# Side-chain changes in a minibinder against a bacterial DUF4469 protein

An arginine on a loop of the target, a bacterial DUF4469 domain-containing protein, gave this site its character: it offered a charged tip for pairing and a long stem for packing, amid several hydrophobic side chains. All structures and outcomes described here were model predictions, and none came from an experiment.

Target sequence: MATLKTNIAEKQIALADRTGLATVPQLAAIHTGAGVHVATAEFTMPASVAAGDLIAICNVPCGARVLPQLSYIASEGVGTLQLTVGTQDAADAYSASLTVTAAGTYQLAKGSQAVSIKPMDSTTMLYAKVGGTPAVTAGKKLVFSIAYGIQ

Starting minibinder, 91 residues: GVREIAYEVLRRMERELRAAGNYRALRRLRRVRYYLEYDEEEYEDYEEYEEDREIARLFRLVMRYLEQRRGLFSASQIYYQLLNFLYDFFN

Predicted starting complex, target first:
């Protein structure tokens, strides 16, 4: 199992490592804003991926509610794979397995209602988990558009 | 606006649930409607209704998203976005 990263997740992890700070100005502004935010995270496909691999998408701040109904995955034609969307503890909380085949937009499927309706207890990294028998094209992109809001 | 469309969607869902005889879901949907009529600061905190309160909070966020971006959506798109949301929770 490998943990891969979107552009946003890579920056968030690297900044946290470099500073030792969980609250940078950019993240703090996201936490204090009422309303709905959309994070657009880009993932460049490597030469191959395996079932069980994780793609770190982005942090969702404490108190925020993910809105799977307003969220999607866009493929540039990365090939064929299955993806769930969730947390490390509940891999399909925000989307049951999506079968990505052609280039296009894939609406998040129904996830776990028991988890998905509740706000985050803490700032939490979202992951896409690879499934199926992936057959991918290097260099093509997946774009994760994740909507979430704070009351 | 989006609020008026949301109430139209709720009325449609109530009709569908009543026609299907799904009175448990109908009562839950009416409870969600009740929570939408109140400010979040005024929500009653009855533990037995926690799920319906959370659904109402999510629905309100979807409404806010659509309102913030209403120049980007037709009335029909707003209607079906809200209706599809309710289908996720009430079939």
């Amino acid at each position: 199992m490998a943990t891969l990263k979107t552009n946003i997740a890579e920056k968030q992890i690297a900044l946290a490592d470099r500073t030792g700070l969980a609250t940078v100005p950019q993240l703090a502004a996201i936490h204090t804003g009422a309303g709905v935010h959309v994070a657009t995270a880009e993932f460049t496909m490597p030469a191959s991926v395996a079932a069980g691999d994780l793609i770190a998408i982005c942090n969702v701040p404490c108190g925020a509610r993910v809105l799977p109904q307003l969220s999607y995955i866009a493929s540039e034609g990365v090939g064929t794979l299955q993806l769930t969307v969730g947390t490390q503890d509940a891999a399909d909380a925000y989307s049951a397995s999506l079968t990505v085949t052609a280039a296009g937009t894939y609406q998040l499927a129904k996830g776990s209602q028991a988890v998905s309706i509740k706000p985050m207890d803490s700032t939490t990294m979202l992951y896409a988990k690879v499934g199926g028998t992936p057959a991918v094209t290097a260099g093509k992109k997946l774009v994760f558009s994740i909507a979430y809001g704070i009351q | 606006g989006v609020r008026e469309i949301a109430y139209e969607v709720l009325r449609r869902m109530e009709r569908e649930l009543r026609a299907a005889g799904n009175y448990r879901a109908l009562r839950r949907l009416r409870r969600v409607r009740y929570y939408l009529e109140y400010d979040e600061e005024e929500y009653e905190d009855y533990e037995e209704y926690e799920e319906d309160r959370e659904i109402a909070r999510l629905f309100r966020l979807v409404m806010r998203y659509l309102e913030q971006r209403r120049g980007l959506f037709s009335a029909s798109q707003i209607y079906y976005q809200l209706l599809n949301f309710l289908y996720d929770f009430f079939n």

That arginine, target Arg65, met Glu54, Arg57, Leu58 and Leu61 on the binder's third helix. The fourth helix ran past target Gln69, Leu70, Lys110, Gln113 and Ile117. Each round made one change to the best design so far, called the reference.

## Round 1: Gln81→Ile

Gln81→Ile, in the binder's fourth helix, was predicted to be deleterious. The glutamine had hydrogen-bonded to the backbone of target Gln69 and rested against Leu70. Isoleucine cannot make that side-chain bond, a plausible cause, although the variant could not be placed reliably.

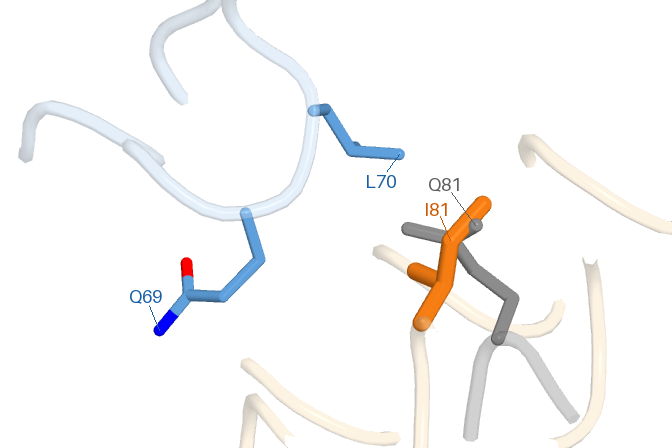
Gln81→Ile beside target Gln69 and Leu70, with the old side chain gray, the new one orange and target residues blue. Dashes in these pictures mark polar contacts in a single prediction; the description keeps to bonds found in a majority of the models.

## Round 2: Gln68→Trp

Computed binding fell sharply with Gln68→Trp in the binder's third helix. The glutamine had only grazed target Gly35 and Val36, and the variant had no dependable bound arrangement. An indole may have been too large beside that loop.

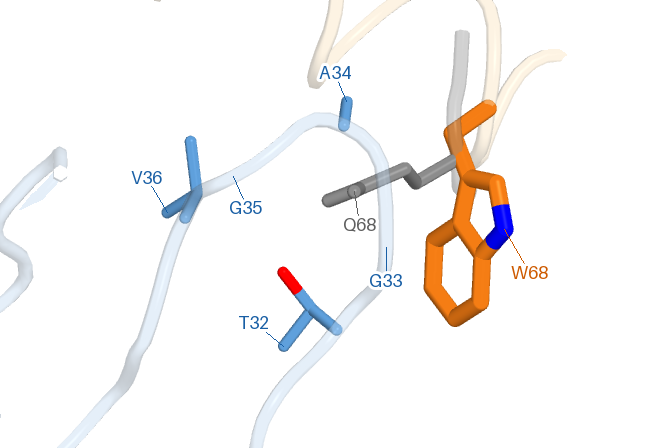
Gln68→Trp beside the target stretch from Thr32 to Val36.

## Round 3: Arg57→Tyr

With Arg57→Tyr in the binder, computed binding went down. The arginine had lain against target Arg65, despite their like charges, and against Gln151, with which it also made a backbone hydrogen bond. Tyrosine kept the packing but lost the bond, and binder Leu61 lost contact with Gln151. Those losses may have outweighed any relief from repulsion.

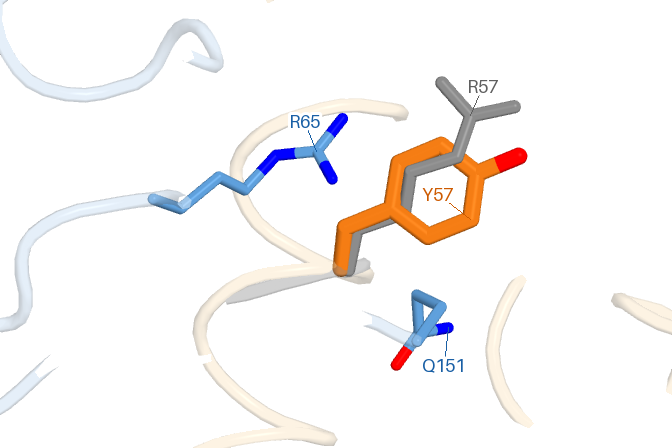
Arg57→Tyr with target Arg65 and Gln151.

## Round 4: Gln68→Ile

The binder change Gln68→Ile was predicted to be strongly deleterious. The light contact with target Gly35 and Val36 gave way to an uncertain placement of the binder. Isoleucine is far smaller than tryptophan, so bulk alone seemed an insufficient explanation for this position.

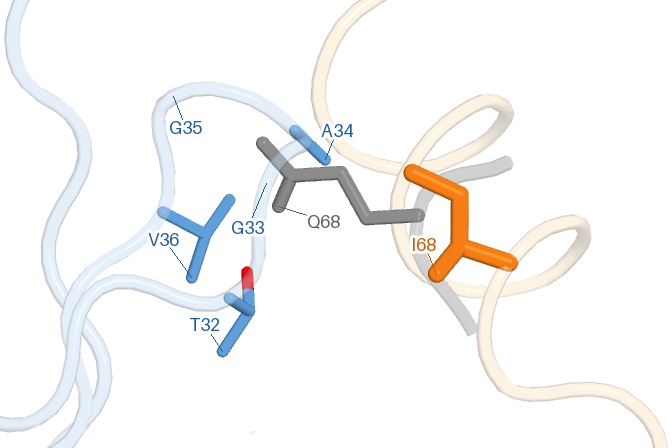
Gln68→Ile near target Gly35, Val36 and the preceding residues.

## Round 5: Glu54→Tyr

Glu54→Tyr in the binder sent computed binding far down. The glutamate had formed a salt bridge with target Arg65 and leaned on Ile117. No trustworthy complex emerged for tyrosine, and losing the arginine's charge partner was the likely cost.

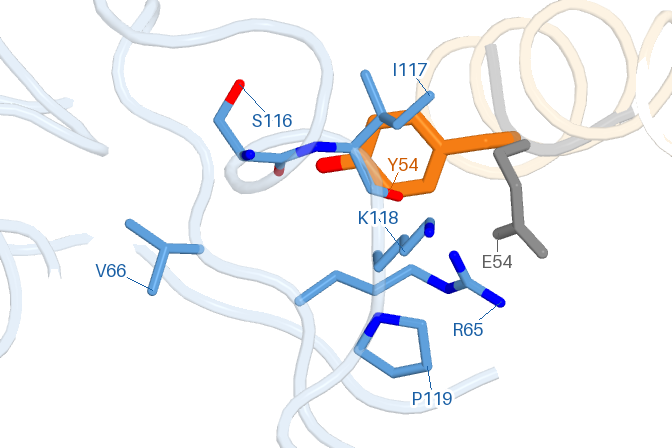
Glu54→Tyr laid onto the reference's pose, with target Arg65, Ile117 and their neighbours.

## Round 6: Arg57→Trp

A large drop in computed binding followed the binder change Arg57→Trp. The variant's placement was too uncertain to show what became of the contacts with target Arg65 and Gln151. Together with tyrosine, it suggested that aromatic rings suited this spot less than a flexible chain.

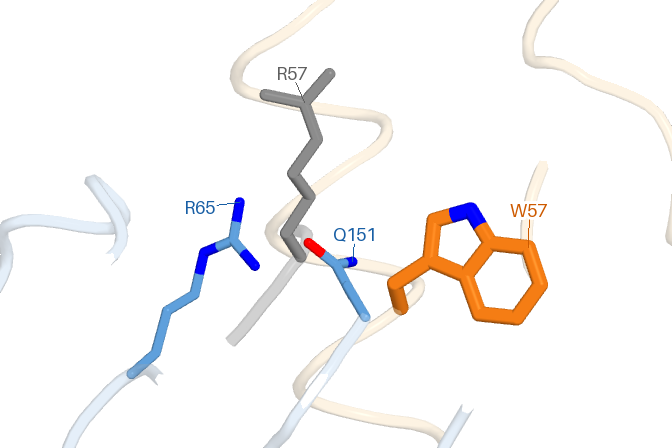
Arg57→Trp beside target Arg65 and Gln151.

## Round 7: Arg57→Lys

Arg57→Lys in the binder was predicted to be beneficial, and the variant became the reference. Lysine still lay against target Arg65, like charge and all, but gave up the packing and backbone hydrogen bond with Gln151. The contacts did not explain the gain; perhaps a smaller charged head was easier to accommodate beside the target's arginine.

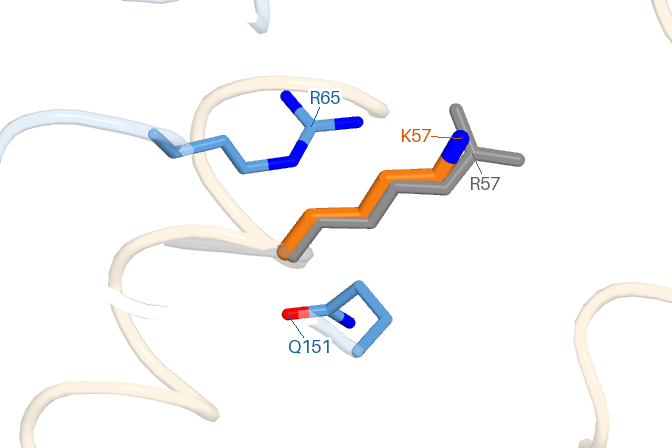
Arg57→Lys alongside target Arg65 and Gln151.

## Round 8: Gln68→Arg

On the binder now carrying Lys57, Gln68→Arg lowered computed binding greatly. Again no reliable complex was obtained. Aromatic, branched and charged replacements had all fared badly, a sensitivity that glutamine's faint contact with target Gly35 and Val36 left unexplained.

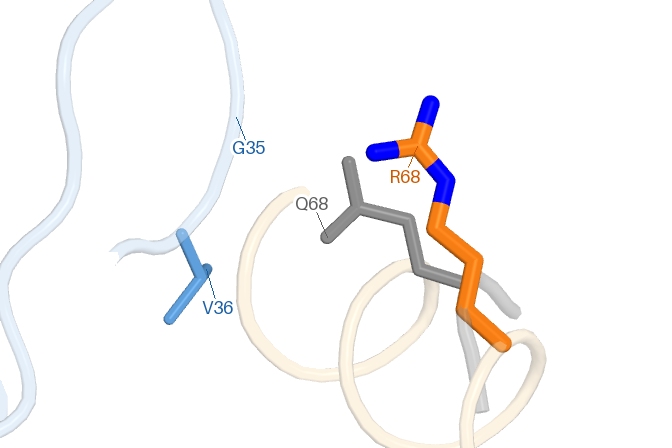
Gln68→Arg with target Gly35 and Val36.

## Round 9: Gln81→Ile

Repeated on the Lys57 binder, Gln81→Ile was again predicted to be deleterious. This time the isoleucine could be placed: it merely brushed target Leu70 and had no bond to the backbone of Gln69. The more hydrophobic residue apparently surrendered a polar anchor without improving the packing.

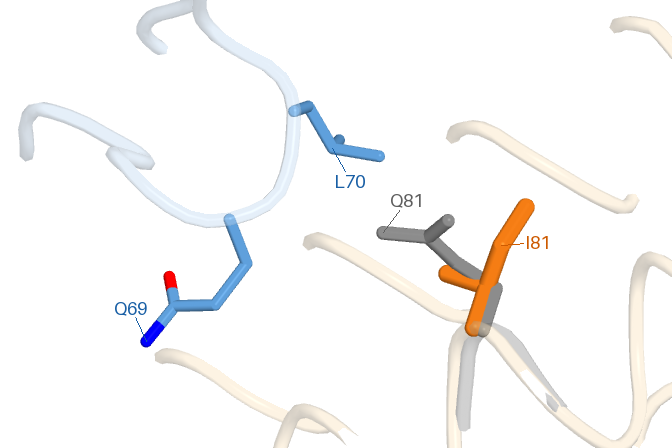
Gln81→Ile next to target Gln69 and Leu70.

## Round 10: Glu50→Asp

Computed binding dropped steeply with Glu50→Asp in the binder's third helix. Glutamate had just reached target Lys118; the shorter aspartate held no consistent target contact, and binder Tyr49 settled against the lysine. Reach may have mattered, but so small a rearrangement hardly accounted for the size of the loss.

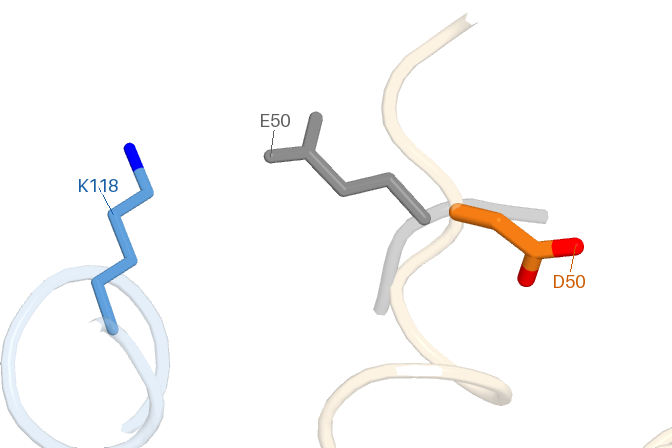
Glu50→Asp near target Lys118.

## Round 11: Leu58→Val

Leu58→Val in the binder reduced computed binding. Leucine had packed against target Arg65 and Ile117, whereas valine only skimmed Arg65 and Leu67. Binder Glu51 also lost its hydrogen bond to target Gln113. Valine, shorter and branched close to the backbone, probably could not span the gap.

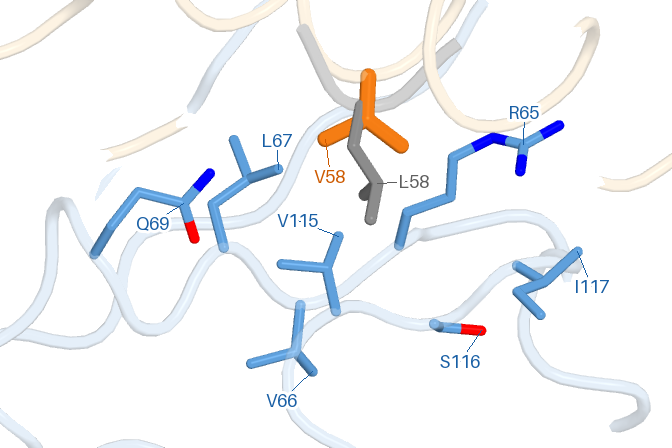
Leu58→Val among target residues including Arg65, Leu67 and Ile117.

## Round 12: Glu54→Val

The prediction for the binder change Glu54→Val was strongly deleterious. Valine might have suited target Ile117, but it could not pair with Arg65, and the binder's position became uncertain. Two very different uncharged replacements now pointed to the importance of the salt bridge.

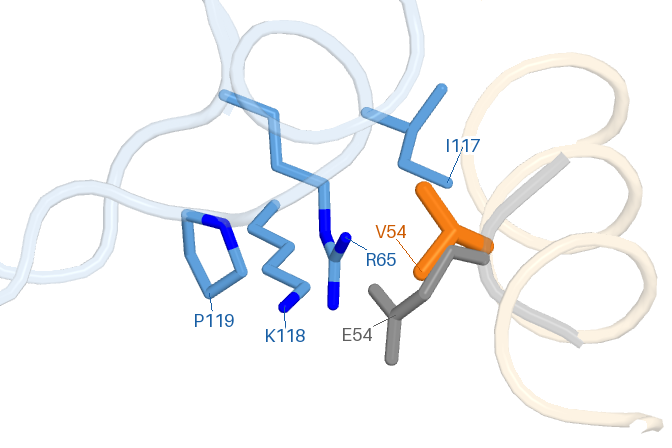
Glu54→Val laid onto the reference's pose, with target Arg65, Ile117, Lys118 and Pro119.

## Round 13: Phe85→Ser

Phe85→Ser, on the binder's fourth helix, brought computed binding down. The ring had covered target Gln69, which serine scarcely reached. Binder Asp88 lost its hydrogen bond to Gln69, and binder Phe89 left target Gln113 and Ile117 for that glutamine. Binder Lys57 gained packing and a backbone hydrogen bond with target Gln151, evidently too little to compensate. The ring seemed to help position its neighbours.

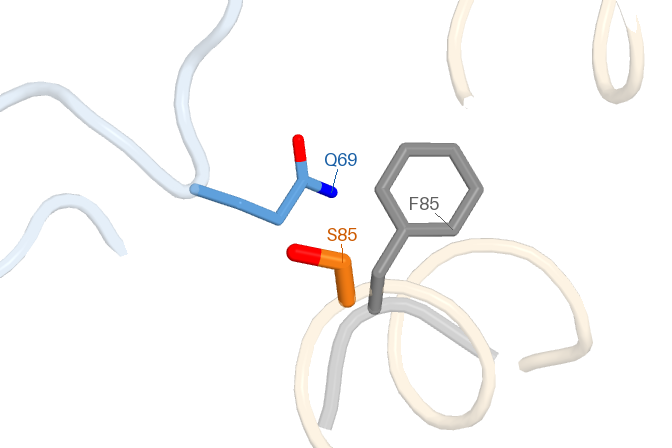
Phe85→Ser beside target Gln69.

## Round 14: Leu61→Ser

Computed binding went far down with Leu61→Ser in the binder. Leucine had nestled among target Val36, Arg65, Leu67, Gly149 and Gln151; serine met only Gly35, and the binder shifted. Its Tyr65 and Phe89 picked up target Val38 and Ser116, respectively, but its Glu51 lost the bond to Gln113 and its Glu54 came off Ile117. The leucine appeared to be a hydrophobic anchor that set the helix in place.

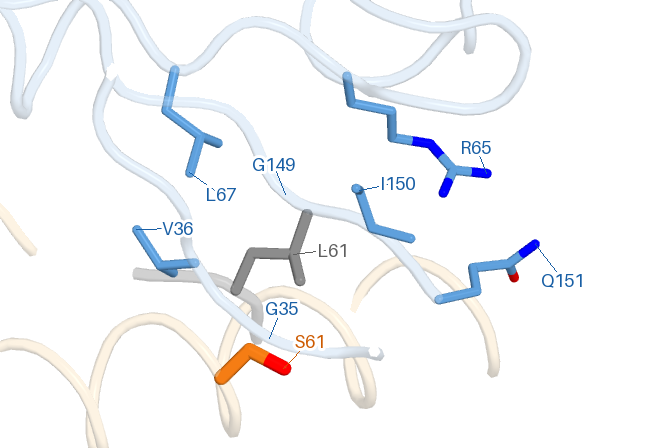
Leu61→Ser with target Gly35, Val36, Arg65, Leu67 and Gly149 through Gln151.

## Round 15: Leu61→Arg

Leu61→Arg was predicted to be severely deleterious to the binder's affinity. No convincing complex was found. Arginine had the length that serine lacked, but would presumably have put a positive charge into a largely nonpolar hollow beside target Arg65.

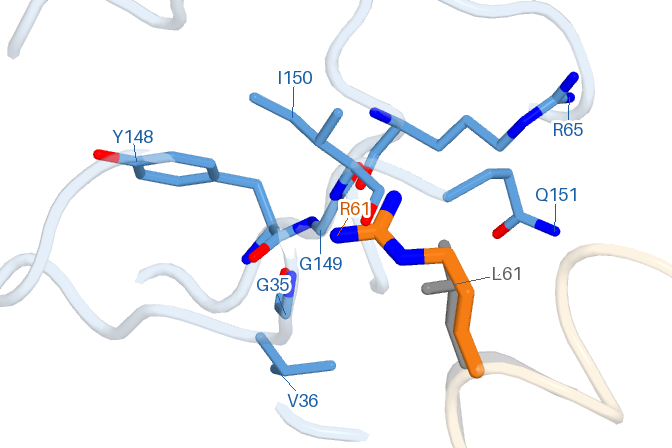
Leu61→Arg laid onto the reference's pose, near target residues including Val36, Arg65 and Gln151.

## Round 16: Asp88→Ala

Asp88→Ala in the binder's fourth helix caused a large fall in computed binding. Alanine retained the backbone hydrogen bond with target Lys110 but lost the side-chain bond to Gln69. That made the carboxylate's interaction with the glutamine the likeliest source of the difference.

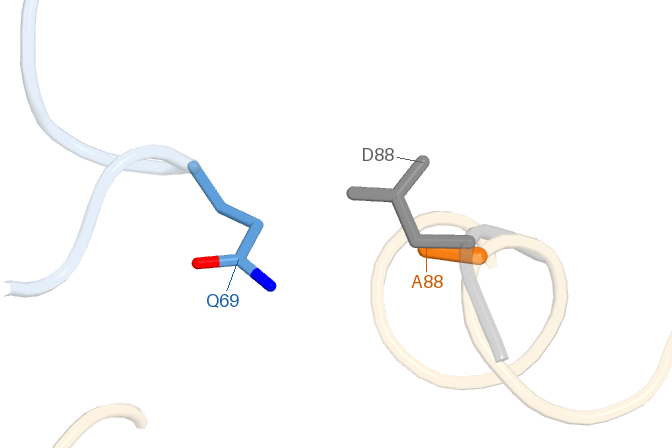
Asp88→Ala with target Gln69.

## Round 17: Phe89→Tyr

Computed binding went up with Phe89→Tyr, which joined Lys57 in the reference binder. The ring kept its contacts with target Gln113 and Ile117, and the residue gained a hydrogen bond to Gln69. Binder Leu58 also came against target Leu67. The hydroxyl probably helped by adding a polar contact at no cost in packing.

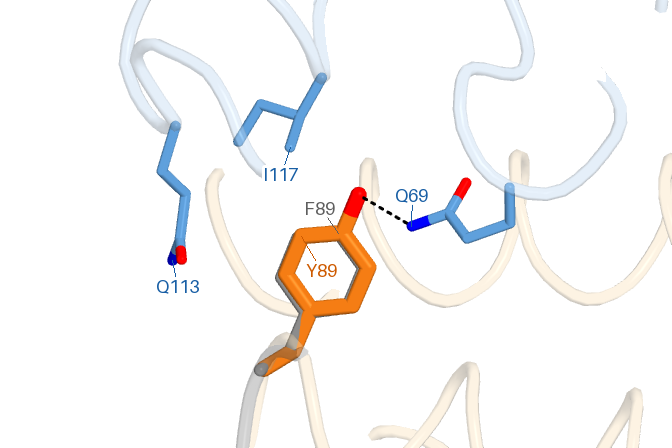
Phe89→Tyr among target Gln69, Gln113 and Ile117.

## Round 18: Leu58→Asn

The binder change Leu58→Asn was predicted to be beneficial and was kept. Leucine had simply packed against target Arg65, Leu67 and Ile117. Asparagine still touched the latter two, while hydrogen-bonding to Arg65 and the backbone of Ile117. Unlike valine, it branches at the same carbon as leucine, so it plausibly preserved the reach while satisfying polar groups in an otherwise greasy patch.

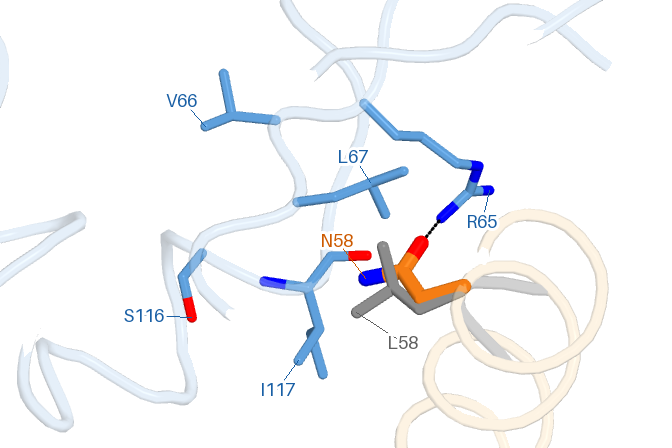
Leu58→Asn with target Arg65, Val66, Leu67, Ser116 and Ile117.

## The design with Arg57→Lys, Leu58→Asn and Phe89→Tyr

The best design carried these three changes. Its computed binding was far above that of the start, and its interface was modelled with confidence.

Final sequence: GVREIAYEVLRRMERELRAAGNYRALRRLRRVRYYLEYDEEEYEDYEEYEEDREIAKNFRLVMRYLEQRRGLFSASQIYYQLLNFLYDYFN

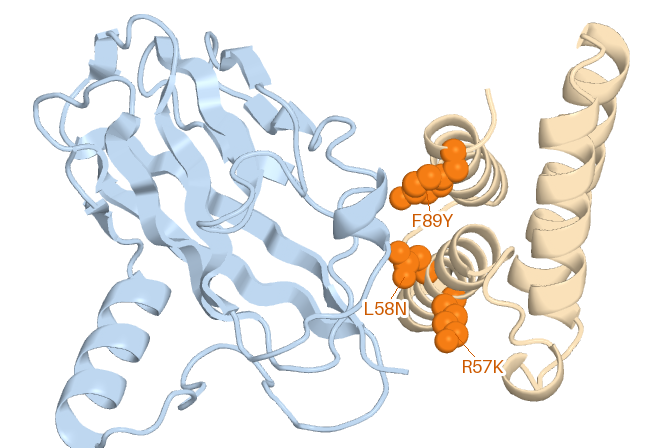
The whole final complex, with the target pale blue, the binder pale orange and the side chains changed from the start as orange spheres.

## What this target wanted from a binder

Around target Arg65, the predictions favored an acidic partner at binder position 54, a hydrophobic leucine at 61 and a hydrogen-bonding amide of leucine-like reach at 58. At 57, lysine was preferred to arginine, and both to aromatic rings.

Around target Gln69, they favored hydrogen bonds from binder Gln81, Asp88 and Tyr89, with Phe85 covering the glutamine and the tyrosine ring resting on target Gln113 and Ile117.

The predictions argued against removing those polar partners, shrinking binder Leu61 or Phe85 to serine, and placing arginine at 61 or valine at 58. They also favored keeping binder Glu50 and Gln68, where sparse contact did not mean freedom to substitute. Two of the three predicted gains came with new hydrogen bonds and largely preserved packing.